The binder covers a patch where two helices of the target flank a pair of short strands and their connecting loops. The patch combines exposed backbone, a small leucine surface and several acidic side chains. The target is an HTH crp-type domain-containing protein from a Chloroflexota bacterium, possibly just one domain of it, and the binder is a 120-residue nanobody.

Target sequence: MSQVEDLSLRSVEARLARLILEEATGESFIRQRWDTQAEMAARLGTVLDVLNRALRRLAADGVIKVERHRILILDQEQLAAIADLDT

Starting nanobody: QVQLVESGGGLVQAGGSLRLSCAASGSIGPIRTMGWYRQAPGKQREVVATSSIEGNIYYADSVKGRFTISRDNDKNTVDLQMNNLKPEDTADYYCRASLFDSSGRYVAYWGQGTQVTVSS

The predicted pose of the binder on its target:
């Protein structure tokens, strides 16, 4: 991954973390409909491929779990720390 | 530097029990969020159980009712009691913990893993 692509992914990752926390409204998950990821990509100002990479990175780091009908928050404090990196 | 050391893995027959333990060293305060994850050969690592410092606990559906996560914040240890083990529980088990490091940053750490093999 190029340095430019990595910086873009980390920016999307931080905005994604903030979006997830805001949508959960204190709960430990957000609901997914079949078109939710495309909608999330549009709201974050990115393309679906970059969004999916950000989701996979958060999941691989043990912060979330992506399920067919929901995204679970496994480590809310880490997710919040990631969200705070949004500049 | 914070280090996580897992122990308690081994070979056990189906229906048996094992207790995994994870100890954090580095004198940095209590673990804030802890989890056990596992990875079977050829599969992606998956969550088994998590515990937040606020007391929220999650279990994967495949282990619910059989596994119990517990923690001792004074010793900075987190355990996973695994009962009624099945061959599909065979995997490397990893401790994950997020906490403040010695520099005050909020970070997550992974242990090196402990192998659990469940024979039929």
């Amino acid at each position: 991954m190029s340095q430019v692509e990595d910086l873009s992914l980390r920016s999307v990752e931080a905005r994604l973390a903030r979006l997830i926390l805001e949508e959960a409204t204190g709960e430990s998950f957000i609901r997914q409909r079949w078109d939710t990821q495309a909608e999330m990509a549009a709201r974050l100002g990115t393309v679906l491929d970059v969004l999916n990479r950000a989701l996979r990175r958060l999941a691989a780091d043990g912060v979330i779990k992506v399920e067919r009908h929901r995204i679970l928050i496994l480590d809310q404090e880490q997710l919040a720390a990631i969200a705070d990196l949004d500049t | 530097q914070v280090q996580l050391v897992e122990s308690g893995g081994g070979l056990v027959q189906a229906g048996g029990s094992l207790r995994l333990s994870c100890a954090a060293s580095g004198s940095i305060g209590p673990i804030r969020t802890m989890g056990w994850y596992r990875q079977a050969p050829g599969k992606q690592r998956e969550v088994v159980a998590t515990s937040s410092i606020e007391g929220n606990i999650y279990y994967a559906d495949s282990v619910k009712g059989r596994f119990t996560i517990s923690r001792d914040n004074d010793k900075n240890t987190v355990d996973l009691q695994m009962n009624n083990l099945k061959p599909e529980d065979t995997a490397d088990y990893y401790c994950r913990a997020s906490l403040f490091d010695s520099s005050g940053r909020y970070v997550a750490y992974w242990g090196q893993g402990t192998q659990v093999t469940v024979s039929s």

Numbering runs sequentially along each chain and follows no antibody scheme. All structures and binding changes here come from a computational model, and none is measured. Each variant is built on and compared with the baseline, the best design up to that point.

## Variant 1: R32D/T33R

In the binder's CDR1, Arg32 forms a salt bridge with target Glu77, and Thr33 rests against target Asp75. R32D/T33R is computed to be highly unfavorable. The model cannot place this variant reliably, so its contacts are unknown. An aspartate facing Glu77 would turn attraction into repulsion, and the long arginine may not fit at position 33.

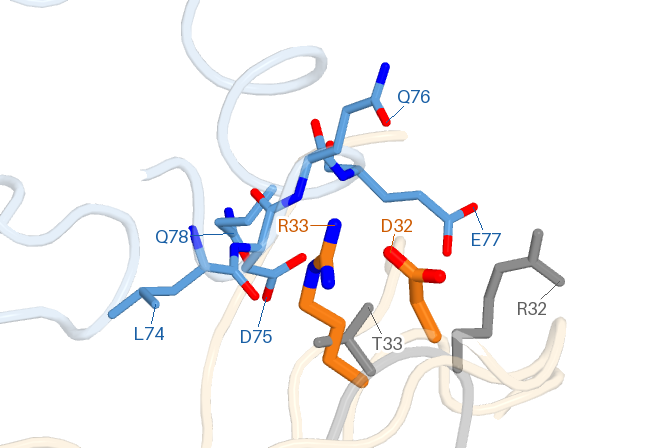
R32D/T33R overlaid on the baseline pose near target Asp75 and Glu77, with old side chains gray, new ones orange and target residues blue. Only one of the repeated predictions is pictured each time, with dashes for its possible hydrogen bonds; the text follows the consensus of the predictions, so the two can differ.

## Variant 2: Y58R/S98G

Y58R replaces a CDR2 ring lying on target Leu72 and Leu74, while S98G removes a CDR3 hydrogen bond to target Asp75. The variant is predicted to bind far more weakly. No dependable pose emerges. Arginine is probably a poor cover for leucines, and glycine has no hydroxyl to offer Asp75, so either could be responsible.

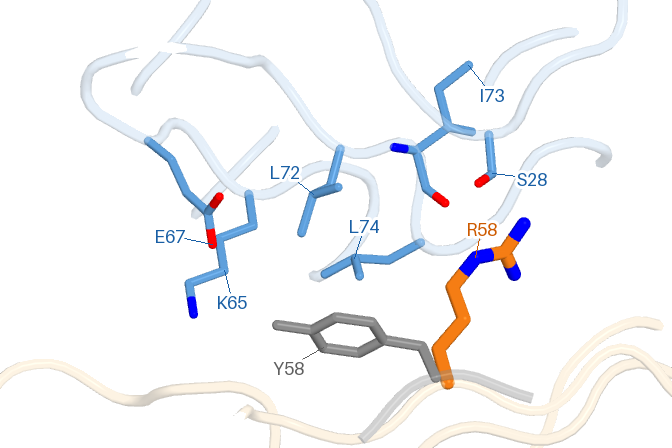
Y58R overlaid on the baseline pose, near target Lys65, Glu67, Leu72 and Leu74.

## Variant 3: T33D/Y106H

Binder Thr33 touches target Asp75, and Tyr106 in CDR3 lies against target Glu77 and Gln78, hydrogen bonding to the former. T33D/Y106H is predicted to boost binding and becomes the baseline.

His106 keeps those contacts and adds hydrogen bonds to both the side chain and backbone of Gln78. Elsewhere, binder Gln44 reaches the backbone of target Arg56 and touches Ala60, and binder Tyr58 bonds to target Glu67. The compact ring, able to donate and accept hydrogen bonds, plausibly suits this polar helix. Asp33 sits near the like-charged Asp75, however, and the contacts do not show whether it helps.

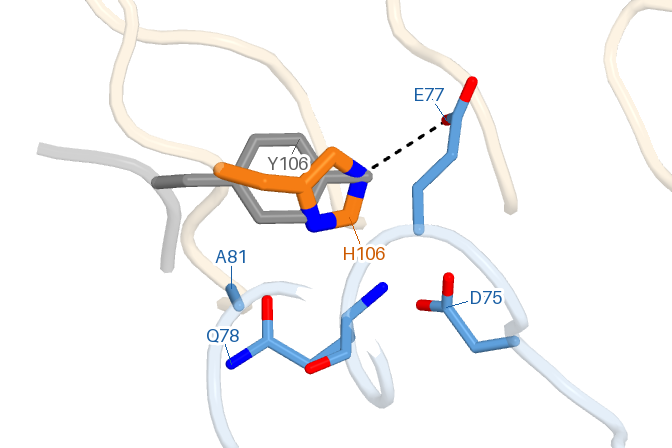
Y106H beside target Asp75, Glu77, Gln78 and Ala81.

## Variant 4: R32Q/R96K

R32Q neutralizes the binder's salt-bridge partner for target Glu77. R96K alters a CDR3 arginine that bonds to the backbone of target Asp61, lies on Gly62 and pairs with Asp75. The result is far inferior by the score.

Gln32 makes no lasting contact, and binder His106 loses hydrogen bonds to Glu77 and Gln78. Lys96 keeps the salt bridge and bonds to Gln78 and the Asp61 and Gly62 backbone, but no longer packs on Gly62 or Asp75. Charge alone may not replace arginine's flat guanidinium group, though R32Q could share the cost.

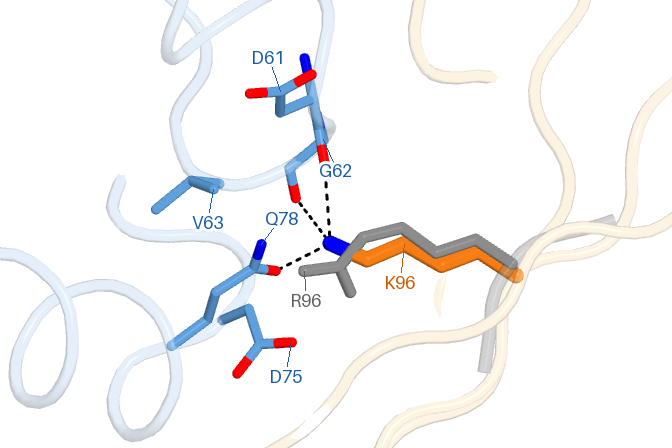
R96K among target Asp61, Gly62, Asp75 and Gln78.

## Variant 5: Y58N/F100E

Binder Tyr58 covers the target's two leucines and bonds to Glu67, while Phe100 in CDR3 leans on target Glu77. Y58N/F100E is predicted to diminish binding sharply, and the pose becomes uncertain. Asparagine would likely leave the leucines exposed, and Glu100 would bring a negative charge up against another.

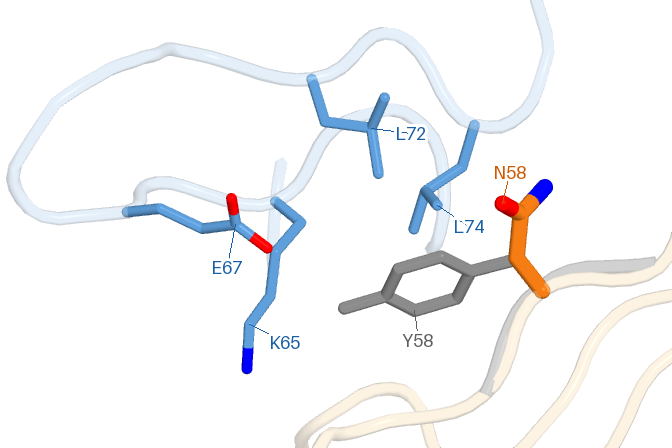
Y58N overlaid on the baseline pose, facing target Lys65, Glu67, Leu72 and Leu74.

## Variant 6: Y58F/F100H

Y58F/F100H keeps rings at both binder positions, one over target Leu72 and Leu74 and the other against Glu77. The pair is computed to be unfavorable. Phe58 still covers the leucines and also touches target Lys65, but has no hydroxyl for Glu67. His100 only grazes Glu77. The missing hydrogen bond and the reduced packing may both contribute.

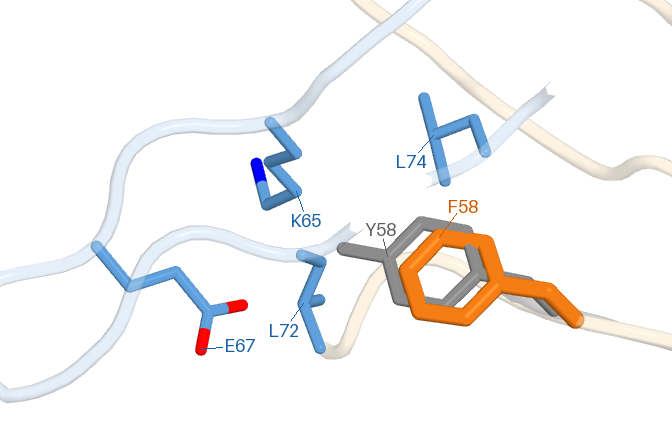
Y58F with target Lys65, Glu67, Leu72 and Leu74.

## Variant 7: R32H/F100Y

R32H/F100Y changes two binder contacts with target Glu77, the salt bridge from Arg32 and the packing from Phe100. Predicted binding is essentially unchanged, and the baseline stays. His32 has no persistent contact, whereas Tyr100 keeps the packing and adds a hydrogen bond to Glu77. One gain may offset one loss.

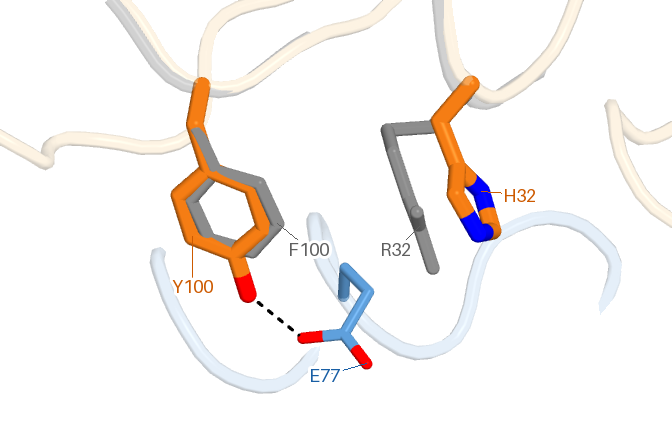
R32H/F100Y around target Glu77.

## Variant 8: F100Y/V107S

Binder Phe100 rests on target Glu77, and Val107 in CDR3 just brushes target Gln78. With F100Y/V107S the nanobody is predicted to bind more tightly, and both substitutions are carried forward.

Tyr100 again packs on Glu77 and bonds to it, this time with binder Arg32 still in place, although His106 gives up its own bond to that glutamate. Ser107 remains peripheral. A hydroxyl donating to the carboxylate is the likelier source of the gain, but a contribution from serine cannot be excluded.

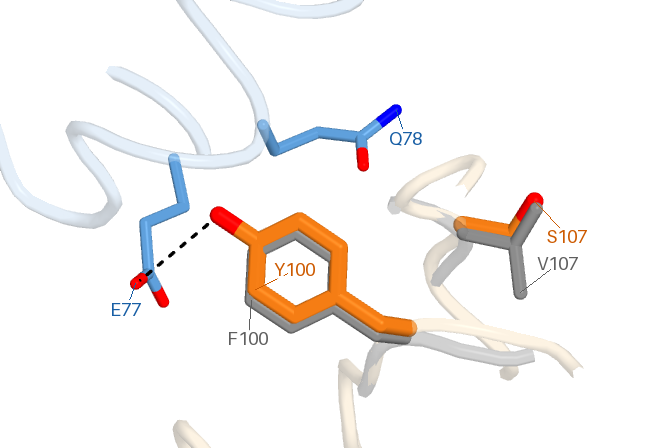
F100Y/V107S next to target Glu77 and Gln78.

## Variant 9: Y58D/R96H

In this baseline, binder Tyr58 lies on target Lys65, Leu72 and Leu74, and Arg96 still links the Asp61 backbone, Gly62 and Asp75. By the score, Y58D/R96H is greatly inferior. It yields no trustworthy pose. Aspartate is ill suited to a leucine surface, and histidine, shorter and mostly neutral, probably cannot span arginine's partners.

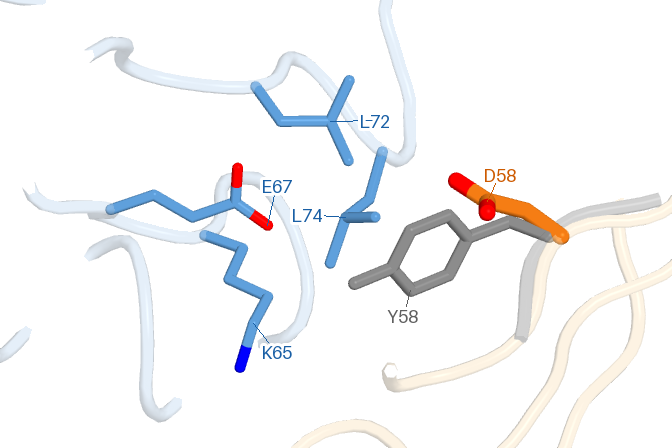
Y58D overlaid on the baseline pose, near target Lys65, Glu67, Leu72 and Leu74.

## Variant 10: R32L/R96Q

R32L/R96Q removes the binder charges that pair with target Glu77 and Asp75. A large drop in binding is predicted. The nanobody adopts a different pose, with Leu32 against target Arg31 and Gln96 bonded to target Glu27. The shift suggests that the two salt bridges, one or both, help hold it at the original site.

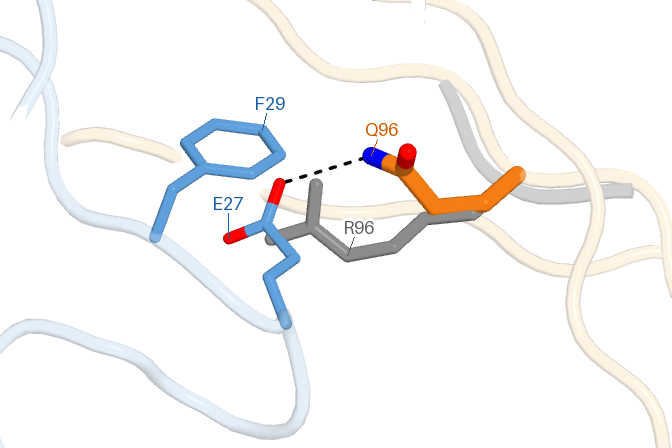
R96Q near target Glu27 and Phe29, with the baseline binder overlaid on the new pose.

## Variant 11: Y58F/H106W

Binder Tyr58 covers target Lys65 and the leucines, while His106 sits on target Glu77 and Gln78 and bonds to the latter. Y58F/H106W is predicted to diminish binding.

Phe58 preserves the packing. Trp106 reaches target Asp75 and bonds to it, but the bonds to Gln78 disappear. So do binder Arg32's salt bridge, Tyr100's packing on Glu77 and a bond from Gln44 to target Arg56. The binder's own Asp61 also approaches the like-charged target Glu67. The bulky indole may displace its neighbors, though Y58F is not ruled out.

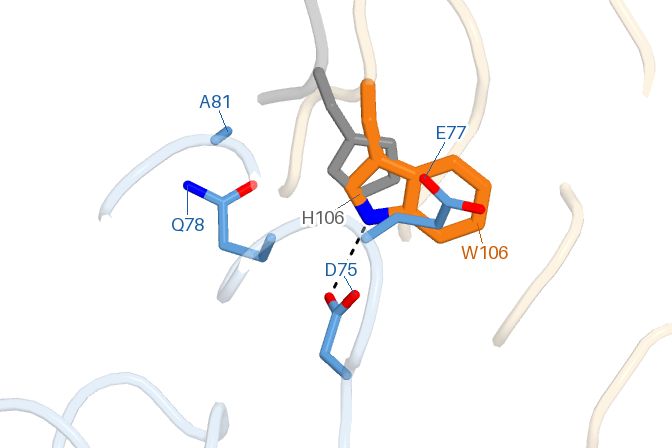
H106W against target Asp75, Glu77, Gln78 and Ala81.

## Variant 12: R32Y/H106Y

R32Y/H106Y puts tyrosines in place of the binder arginine paired with target Glu77 and the histidine bonded to target Gln78. The combination is computed to be strongly unfavorable, and no convincing pose is found. Tyr106 is accommodated in the starting design, so the lost charge or added bulk at position 32 is the likelier problem.

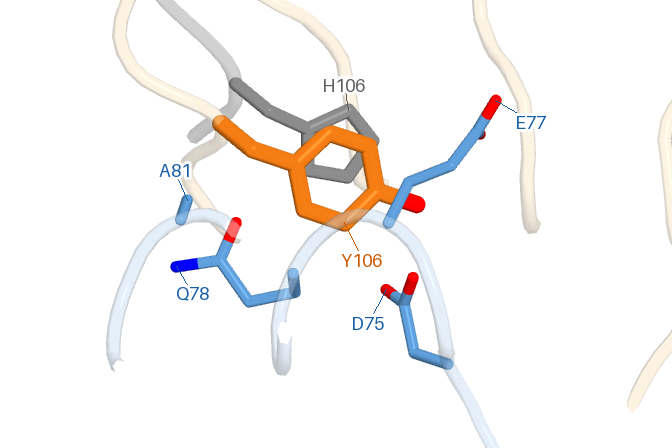
H106Y overlaid on the baseline pose, beside target Asp75, Glu77, Gln78 and Ala81.

## Variant 13: D33A/Y58H

D33A removes the binder carboxylate near target Asp75, and Y58H shrinks the ring over target Lys65, Leu72 and Leu74. This variant is predicted to bind much more weakly. Its placement is unresolved. Relieving a like-charge contact ought to help, which casts suspicion on the more polar ring at position 58, unless Asp33 has a role the contacts miss.

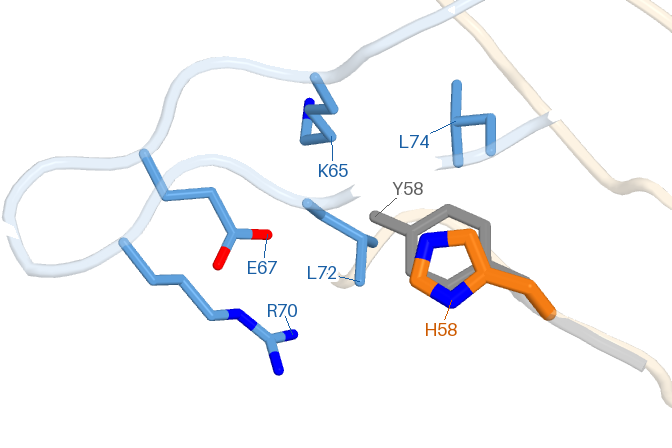
Y58H overlaid on the baseline pose, near target Lys65, Glu67, Leu72 and Leu74.

## Variant 14: R96T/S107N

Binder Arg96 engages target Asp61, Gly62 and Asp75, whereas Ser107 scarcely meets target Gln78. R96T/S107N proves markedly inferior by the score. The model settles on no reliable pose. Threonine has neither the reach nor the charge of arginine, making it a more plausible cause than the peripheral asparagine.

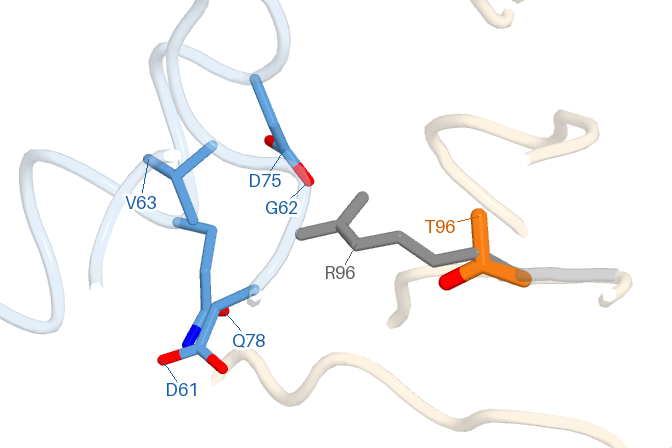
R96T overlaid on the baseline pose, among target Asp61, Gly62, Asp75 and Gln78.

## Variant 15: Y100F/H106Y

Y100F/H106Y restores two starting residues, replacing the binder tyrosine bonded to target Glu77 and the histidine bonded to target Gln78. The reversion is computed to be unfavorable.

Phe100 loses consistent contact. Tyr106 bonds to Glu77 and packs as far as target Ala81, but makes neither of histidine's bonds to Gln78. The backbone of binder Ala108 picks up Gln78, while Gln44 stops packing on target Arg56. Since Asp33 and Ser107 remain, the comparison supports Tyr100 and His106 as a pair.

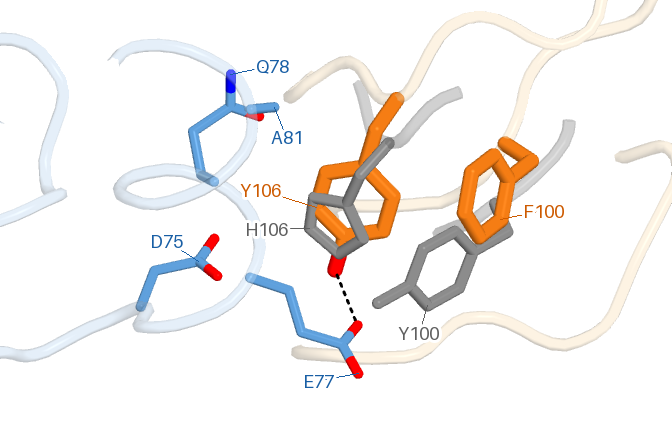
Y100F/H106Y near target Asp75, Glu77, Gln78 and Ala81.

## Variant 16: R32H/S98I

Binder Arg32 pairs with target Glu77, and Ser98 hydrogen bonds to target Asp75. R32H/S98I is predicted to diminish binding severely, leaving the pose undetermined. His32 is tolerated alongside Tyr100 in variant 7, which points toward Ile98, a branched nonpolar group that could crowd Asp75 without bonding to it.

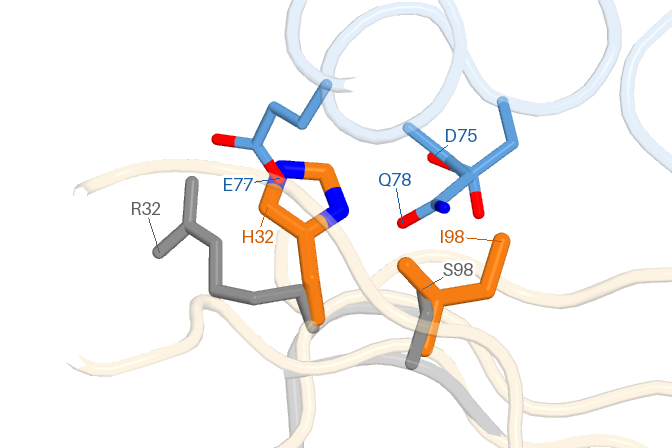
R32H/S98I overlaid on the baseline pose, near target Asp75, Glu77 and Gln78.

## What the predictions favor

The best design is variant 8, which carries T33D/F100Y/H106H's neighbors only in part from any one step: T33D/Y106H comes from variant 3, and F100Y/V107S completes it. It is predicted to bind more tightly than the starting nanobody, with a confidently modelled interface.

Its sequence: QVQLVESGGGLVQAGGSLRLSCAASGSIGPIRDMGWYRQAPGKQREVVATSSIEGNIYYADSVKGRFTISRDNDKNTVDLQMNNLKPEDTADYYCRASLYDSSGRHSAYWGQGTQVTVSS

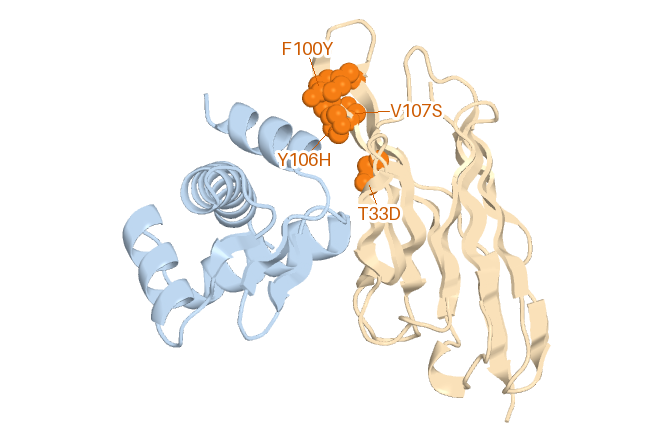
The final complex, with the target pale blue, the binder pale orange and the side chains changed by T33D/F100Y/Y106H/V107S as orange spheres.

Because substitutions come in pairs, individual preferences remain inferences. Around target Asp75, the predictions favor arginine at binder position 96, which also reaches the Asp61 and Gly62 loop, and a small hydrogen-bonding serine at 98. Every variant replacing either fares far worse, even with lysine at 96. Along the Glu77 and Gln78 helix, they favor Arg32 for charge, Tyr100 for a ring with a donor, and a compact His106.

Over target Lys65, Leu72 and Leu74, tyrosine is preferred at binder position 58. Variants with phenylalanine lose some ground, and those with charged or smaller polar residues lose much more. Framework residues complete the interface, although none is varied: Val47 on target Lys65 and Leu74, Tyr37 and Trp110 on Gly62, and Gln44 and Arg45 along the Arg56 to Ala60 helix. Binder Asp33 and Ser107 have no established benefit of their own.

The predictions argue against acidic residues at binder positions 32 and 100, bulky ones at 98 or 106, and any substitution that gives up Arg96 or uncovers the target's leucines.